# Editing a nanobody against peptide deformylase

The target is peptide deformylase, the enzyme that trims the formyl group from the first methionine of newly made bacterial proteins. The sequence shown may cover only one domain of it. The binder is a nanobody, a single antibody domain that makes most of its contacts through three loops, CDR1, CDR2 and CDR3. Residues are numbered sequentially along each chain.

Target sequence: MSILEILYYPDKRLRTIADPVVAVSDDTNQIINDMFDTMYFKKGIGLAATQVNIHQQIIVIDLYKKNKQRLVFINPSITKKTGIISIPESCLSIPQIYEIVPRSEKITIQSLDQYGNKFEMEANNLLAICIQHEVDHLFGKLFIDHLSPLKIKKIHKKIKKLSKTFKKNQFPL

Starting binder sequence: QVQLQESGGGLVQAGGSLRLSCAVSGITVSDNTMYWYRQAPGKQRELVAIITSDGSKGYADSAKGRFTISRDNTKNTVYLQMDNLKPEDTAVYYCNANDNNAQYWGQGTQVTVSS

Computed backbone of the complex, before any changes:
Amino acid sequence: MSILEILYYPDKRLRTIADPVVAVSDDTNQIINDMFDTMYFKKGIGLAATQVNIHQQIIVIDLYKKNKQRLVFINPSITKKTGIISIPESCLSIPQIYEIVPRSEKITIQSLDQYGNKFEMEANNLLAICIQHEVDHLFGKLFIDHLSPLKIKKIHKKIKKLSKTFKKNQFPL
Amino acid sequence: QVQLQESGGGLVQAGGSLRLSCAVSGITVSDNTMYWYRQAPGKQRELVAIITSDGSKGYADSAKGRFTISRDNTKNTVYLQMDNLKPEDTAVYYCNANDNNAQYWGQGTQVTVSS
Repeated sequence: MSILEILYYPDKRLRTIADPVVAVSDDTNQIINDMFDTMYFKKGIGLAATQVNIHQQIIVIDLYKKNKQRLVFINPSITKKTGIISIPESCLSIPQIYEIVPRSEKITIQSLDQYGNKFEMEANNLLAICIQHEVDHLFGKLFIDHLSPLKIKKIHKKIKKLSKTFKKNQFPL
Repeated sequence: QVQLQESGGGLVQAGGSLRLSCAVSGITVSDNTMYWYRQAPGKQRELVAIITSDGSKGYADSAKGRFTISRDNTKNTVYLQMDNLKPEDTAVYYCNANDNNAQYWGQGTQVTVSS
């Protein structure tokens, strides 16, 4: 078990565009396992390799964290989007920020699995939202990028305030 | 103890259909991502289909449009409906479940498609 360091907004490395995985290897599977351990420890349902400063196109998802039903998407490509759904989103890289983001309700995704096999999947609702969120990370996009400039300014103020509160509470007496 | 038992293979002519079953004990199929793989002699094992716990389904390009994965939660069983079978579908078909601690495989069922 290894807990990876999560990058936090506005870290510029969150904007890095991930490289395709050329071949799924033992090293790839070690990254996958560490990403799941990190995701579970931080109580997330999805994690992209970009968020842990690994610039490969790897996403891990487990919507039912307790059951450890691991989904792995390598070199994912969303090929079809239909419908519109808007629910609150959050991100391990942007703590305590919750915003409603419009997403496609149903998607078709092409990907490699953890063994390097190509597959295509139709996903809907929460799974579709989670996949779209994590694929955005691989291309340097954050869920807050979908928001108006006014909402972004409010978010920046909130992040600055949280940073100051965090430092104050951690100073030794 | 986790056990996966495949059945429903056999000899079929090209263009025909088969339905494979995977009876599962020791884990709940609705709580797990379930897979079908196949392996022809001298070839690497390849993915055929996936069904997630929320019921989302994925297929390899070779299976898309011809094969359908499904499950029956009351029987704790996963199915692979194979239609319009081709000689290149000839393989041993395996049911698989994977969690963070282990992979579980069935013994496989032979599918032979004659021309």

The structures here are computed, and so are the outcomes: each effect on binding is inferred from how a structure prediction model rated the interface, and nothing was measured.

## The site and the starting interface

The target surface has two characters. One is a polar loop, Asn67 to Arg70, that runs into the strand residue Leu71. The other is a strand, Asn117 to Asn124, where greasy Phe119 and Met121 alternate with acidic Glu120 and Glu122.

In the starting design, CDR1 met the loop: the backbone of Asp31 hydrogen-bonded to Gln69, and Thr33 lay against Leu71. CDR2 ran along the strand, with Ile50 on Met121 and the backbones of Lys57 and Tyr59 paired with those of Glu122 and Glu120. Framework residue Lys64 formed a salt bridge with Glu120. From CDR3, Asn98 and Gln103 hydrogen-bonded to Tyr115, and Asn100 rested on Lys68 and Arg70.

## Step 1: aspartate 31 to leucine, glutamine 103 to tryptophan

These edits fell in CDR1 and CDR3. The backbone of Asp31 held Gln69 by a hydrogen bond, while Gln103 both hydrogen-bonded to and lay against the target's Tyr115.

The pair ranked lower than the starting design, which stayed the incumbent. Leu31 made only slight contact with Tyr64, and Trp103 only grazed Gln114. Two polar contacts had gone with little in return, which may explain the drop, though the pair cannot be split.

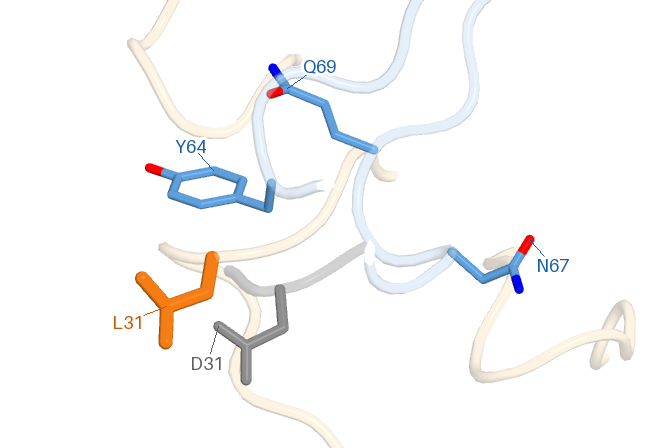
Aspartate 31 to leucine, with the old side chain in gray, the new one in orange and target residues Tyr64, Asn67 and Gln69 in blue. Only one of the repeated predictions is pictured each time, with dashes for its possible hydrogen bonds; some don't hold up in repeat predictions, and the text doesn't count them.

## Step 2: threonine 33 to leucine, isoleucine 50 to leucine

Thr33, in CDR1, touched the target's Leu71. Ile50, at the start of CDR2, covered Met121.

Together the edits ranked higher, and both were carried forward. Each new leucine kept its predecessor's partner. Around them, Asn100 gained a hydrogen bond from its side chain to the backbone of Lys68, while Tyr37 let go of Tyr115, and Thr52 and Ser56 let go of Met121. Leucine is greasier than threonine and so probably suits Leu71 better, but this step alone cannot say which edit mattered.

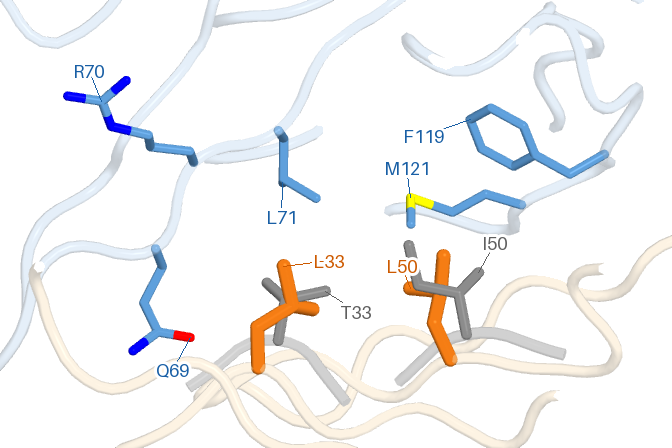
Threonine 33 and isoleucine 50 to leucine, shown with target residues Gln69, Arg70, Leu71, Phe119 and Met121.

## Step 3: asparagine 32 to tyrosine

In the incumbent, Asn32 of CDR1 made only passing contact with Asn67 and Gln69 on the target loop.

The predicted effect was positive, and since this edit came alone, the gain belongs to it. Tyr32 settled against Lys68, and its backbone hydrogen-bonded to Gln69. Next door, the backbone of Leu33 paired with that of Lys68. Two contacts were lost, Asp31 with Lys66 and the Asn100 hydrogen bond to Lys68. A likely reason is size: tyrosine offers the loop far more surface than asparagine. Tyr32 joined the incumbent.

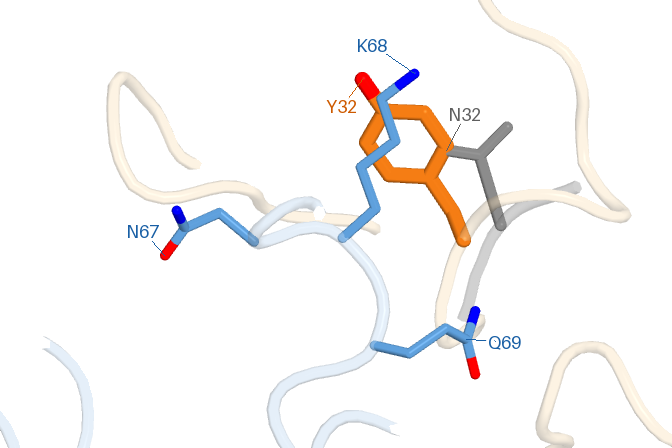
Asparagine 32 to tyrosine, shown with target residues Asn67, Lys68 and Gln69.

## Step 4: glycine 58 to aspartate

Gly58 sits in CDR2 between Lys57 and Tyr59, the two residues whose backbones pair with the target strand. It made slight contact with Glu120 and Met121.

This single change ranked far lower, and the incumbent kept its glycine. The model no longer placed the binder on the target with any confidence, so there are no new contacts to read. Glycine has no side chain, and the likeliest reading is that this spot has little room for one.

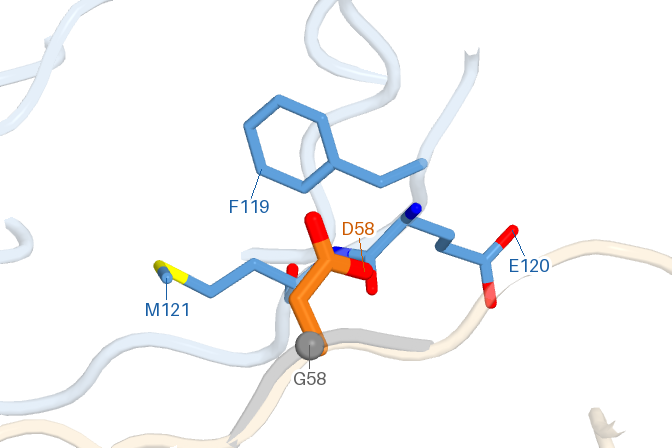
Glycine 58 to aspartate, laid onto the earlier design's pose, with target residues Phe119, Glu120 and Met121.

## Step 5: leucine 33 to phenylalanine

By now Leu33 was doing two jobs: its backbone paired with that of Lys68, and its side chain lay against Gln69 and Leu71.

Phenylalanine there ranked far lower, again with no trustworthy placement, and Leu33 stayed. Both side chains are greasy, so polarity is unlikely to be the problem. The bulk of the ring is a better suspect.

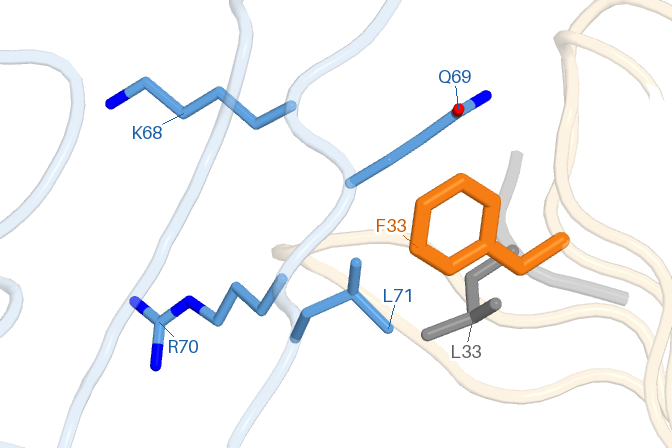
Leucine 33 to phenylalanine, shown with target residues Lys68, Gln69, Arg70 and Leu71.

## Step 6: leucine 33 to isoleucine, serine 53 to proline

Leu33 held the contacts just described. Ser53, in CDR2, hydrogen-bonded to the target's Tyr64, and its backbone did the same with Gln69.

The double edit was predicted to be an improvement, and both changes entered the incumbent. Ile33 still covered Gln69 and Leu71, with its backbone now bonded to Gln69 instead of Lys68. Pro53 kept no lasting contact. Tyr32 shifted from Lys68 to Asn67 and Gln69, the backbone of Asn98 picked up Gln69, and the backbones of Asp31 and Tyr32 released it. The contacts don't clearly explain the gain, and the two edits cannot be separated.

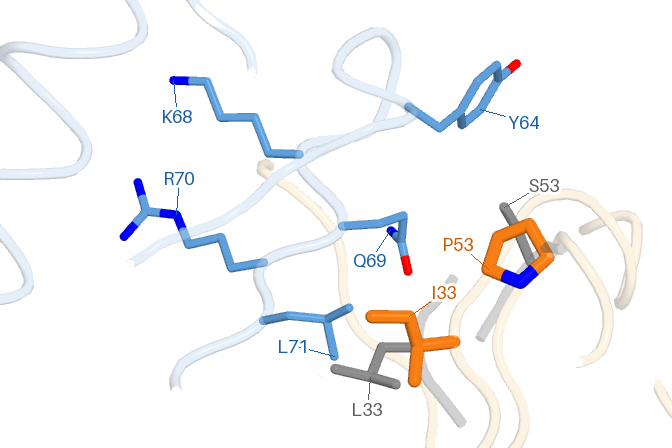
Leucine 33 to isoleucine and serine 53 to proline, shown with target residues Tyr64, Lys68, Gln69, Arg70 and Leu71.

## Step 7: tyrosine 32 to aspartate, aspartate 99 to isoleucine

Tyr32 lay over Asn67 and Gln69, and Asp99 in CDR3 also rested on Asn67.

The result was level with the incumbent, which stayed as it was. Asp32 hydrogen-bonded to Asn67 and Gln69, Ile99 still met Asn67, and Asp31 formed a salt bridge with Lys66. In exchange, Asn98 lost its bond to Gln69 and Asn100 its contact with Lys68. New polar contacts may have roughly paid for the lost ones.

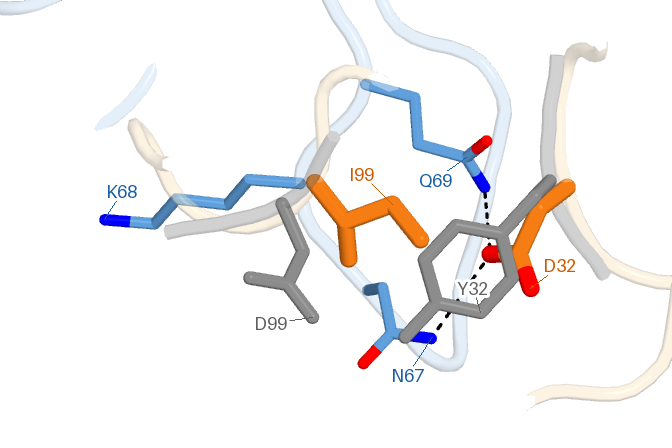
Tyrosine 32 to aspartate and aspartate 99 to isoleucine, shown with target residues Asn67, Lys68 and Gln69.

## Step 8: aspartate 31 to tyrosine, glycine 58 to asparagine

Asp31 now only brushed Asn67 and Gln69. Gly58 still sat lightly by Glu120 and Met121.

The predicted effect was strongly negative, the placement was lost, and neither edit was kept. Asparagine carries no charge, yet the result resembles that of aspartate 58. That fits the idea that any side chain is unwelcome there, although tyrosine 31 could have contributed.

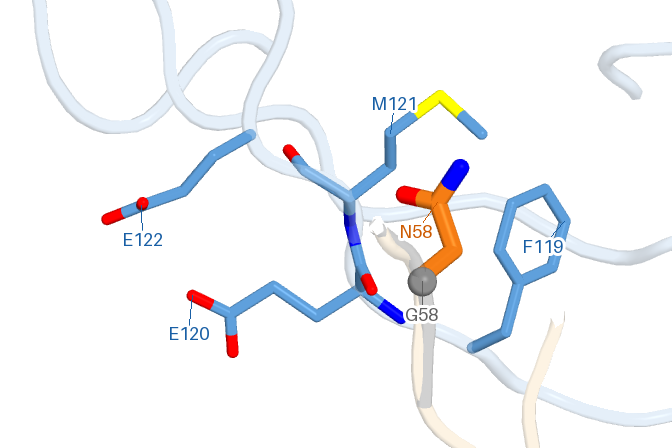
Glycine 58 to asparagine, laid onto the earlier design's pose, with target residues Phe119, Glu120, Met121 and Glu122.

## Step 9: leucine 50 to isoleucine, aspartate 99 to tyrosine

Leu50 covered Met121, and Asp99 rested on Asn67.

This pair ranked about even with the incumbent, which was retained. Both new residues kept the old partners. Tyr32 gained a hydrogen bond to Asn67 and Gln103 one to Tyr115, while Asn100 left Lys68. Leucine and isoleucine are equally greasy and the same size, so either may serve against Met121.

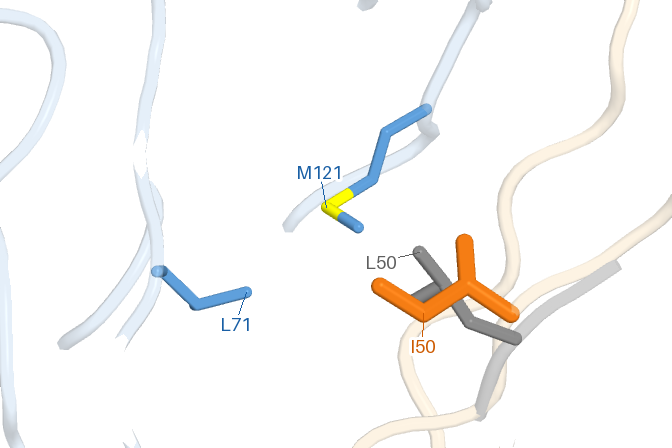
Leucine 50 to isoleucine, shown with target residues Leu71 and Met121.

## Step 10: isoleucine 33 to leucine, leucine 50 to tyrosine

Ile33 lay on Gln69 and Leu71 with its backbone bonded to Gln69, and Leu50 lay on Met121.

The combination ranked far lower, with no dependable placement, and was dropped. Leucine 33 had served in an earlier incumbent, so suspicion falls on tyrosine 50, whose polar hydroxyl may sit poorly in a greasy patch. The pairing leaves that unproven.

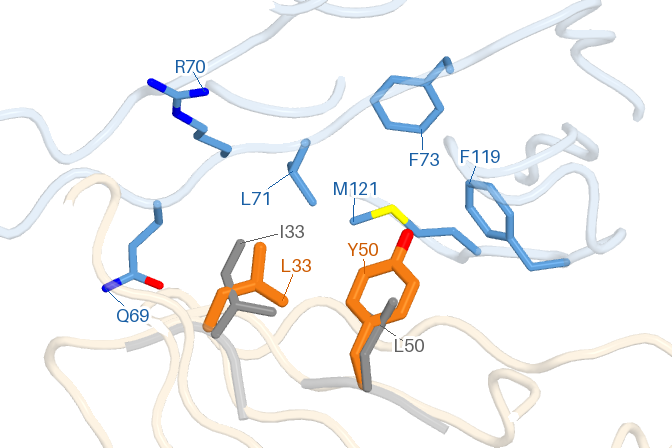
Isoleucine 33 to leucine and leucine 50 to tyrosine, shown with target residues Gln69, Arg70, Leu71, Phe73, Phe119 and Met121.

## Step 11: asparagine 98 to histidine

Asn98, in CDR3, held Gln69 through its backbone.

Histidine made no real difference to the ranking, and the incumbent kept asparagine. The backbone bond survived, and the histidine side chain added a hydrogen bond to the backbone of Arg70. Why this extra bond brought no predicted gain is not clear from the contacts.

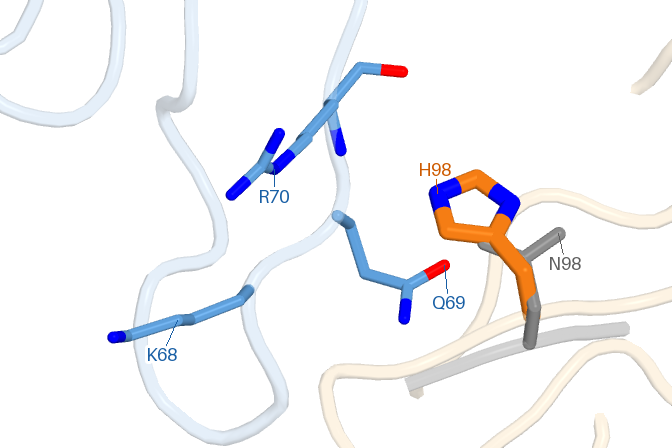
Asparagine 98 to histidine, shown with target residues Lys68, Gln69 and Arg70.

## Step 12: leucine 50 to phenylalanine, tyrosine 59 to arginine

Leu50 covered Met121, and the backbone of Tyr59 paired with that of Glu120.

The ranking barely moved, so neither edit was adopted. Phe50 reached Phe119 as well as Met121. Arg59 kept the backbone pairing and added a salt bridge to Glu122, as opposite charges allow. Neither addition showed up as a predicted gain.

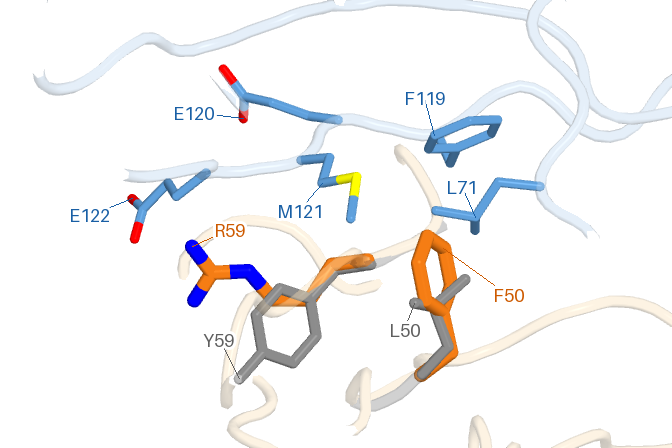
Leucine 50 to phenylalanine and tyrosine 59 to arginine, shown with target residues Leu71, Phe119, Glu120, Met121 and Glu122.

## Step 13: glycine 58 to asparagine, tyrosine 59 to leucine

Gly58 and Tyr59 are neighbors on the stretch of CDR2 that follows the target strand, where Tyr59 pairs with Glu120.

The model ranked this pair far lower and lost the binding pose, so the incumbent stood. Asparagine 58 had now appeared in two failing pairs, again consistent with a lack of room. What leucine 59 contributed is unknown.

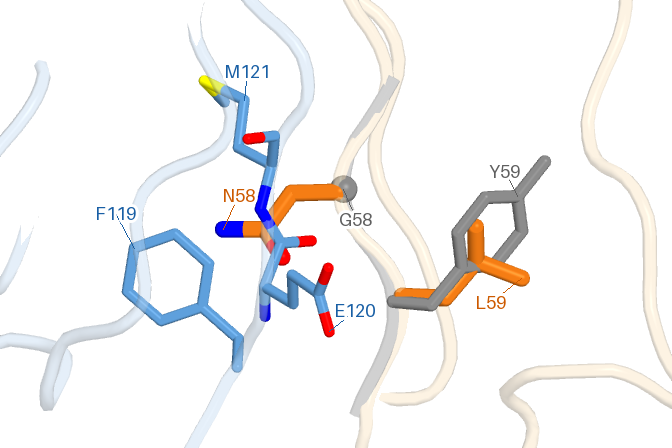
Glycine 58 to asparagine and tyrosine 59 to leucine, laid onto the earlier design's pose, with target residues Phe119, Glu120 and Met121.

## Step 14: aspartate 31 to tryptophan

Asp31 made only light contact with Asn67 and Gln69.

Even this drastic swap was predicted to be neutral, and aspartate stayed. Trp31 touched the same two residues just as lightly. The side chain probably matters little here because it engages so little of the target.

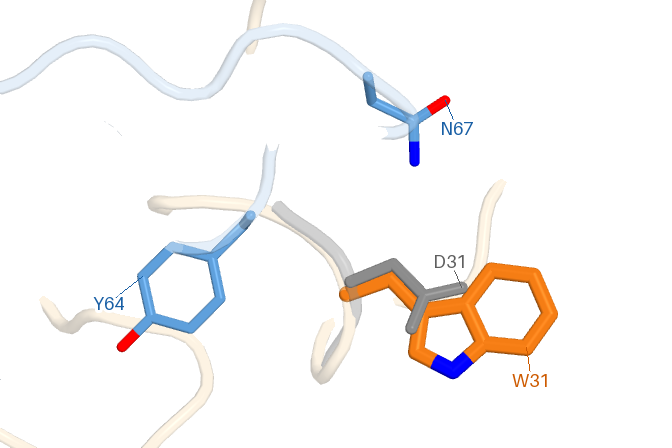
Aspartate 31 to tryptophan, shown with target residues Tyr64 and Asn67.

## Step 15: leucine 50 to methionine

Leu50 still sat on Met121.

Methionine matched the incumbent without surpassing it, and leucine was kept. Met50 touched Phe119 in addition to Met121. Another greasy, flexible side chain seems to do the same work.

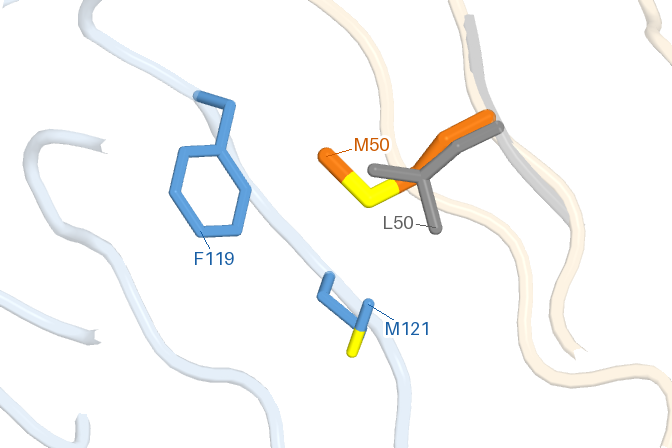
Leucine 50 to methionine, shown with target residues Phe119 and Met121.

## Step 16: isoleucine 33 to tyrosine, tyrosine 59 to phenylalanine

Ile33 covered Gln69 and Leu71, and Tyr59 kept its backbone pairing with Glu120.

The predicted effect was strongly negative, no reliable pose remained, and the incumbent was unchanged. Tyrosine 33 recalls phenylalanine 33, another bulky ring that failed, but the change at 59 came with it and may share the blame.

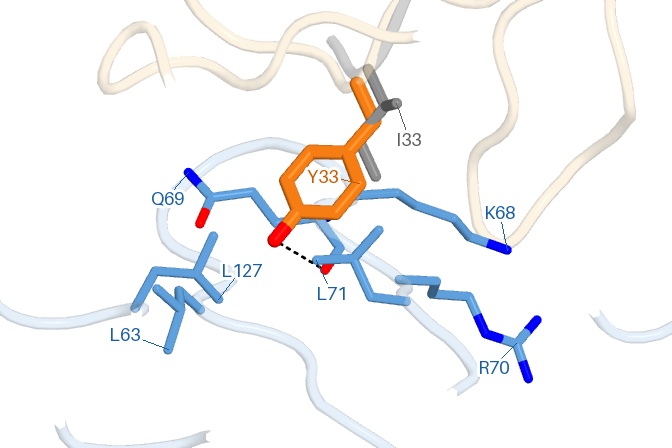
Isoleucine 33 to tyrosine, shown with target residues Leu63, Lys68, Gln69, Arg70, Leu71 and Leu127.

## The best design

The overall best was the incumbent set at step 6. It differs from the start by tyrosine 32, isoleucine 33, leucine 50 and proline 53, and it ranked far higher than the start, with a confidently predicted interface.

Final binder sequence: QVQLQESGGGLVQAGGSLRLSCAVSGITVSDYIMYWYRQAPGKQRELVALITPDGSKGYADSAKGRFTISRDNTKNTVYLQMDNLKPEDTAVYYCNANDNNAQYWGQGTQVTVSS

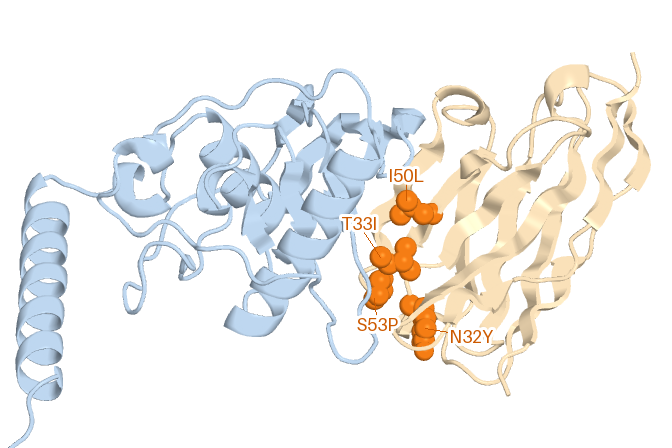
The whole final complex, with the target in pale blue, the binder in pale orange and the side chains that differ from the start as orange spheres.

## What this target wants from a binder

Against the Asn67 to Leu71 stretch, the predictions favor a compact, greasy residue at 33. Leucine and isoleucine both served in incumbents, phenylalanine failed alone and tyrosine failed in a pair. At 32, tyrosine clearly improved on asparagine, though aspartate held level when paired with a change at 99.

Against Met121, position 50 favors a greasy side chain. Leucine, isoleucine, methionine and phenylalanine all held up, the second and last only in pairs, while tyrosine is best avoided on paired evidence.

Along the strand, glycine 58 is the position to protect: aspartate failed alone, and asparagine failed in both of its pairs. Position 59 accepted arginine in one pair, while its leucine and phenylalanine versions failed beside other suspect edits, so its needs remain open. Lys57 and Lys64, which pair with Glu122 and Glu120, were never varied. Keeping them is sensible, and a positive charge at 64 suits acidic Glu120.

Positions 31, 98 and 99 look forgiving in the later design, so they are unlikely places for large gains. The value of proline 53 was never isolated. The broader lesson is that an added contact did not reliably bring a predicted gain, whereas bulk in a tight spot could cost the whole pose.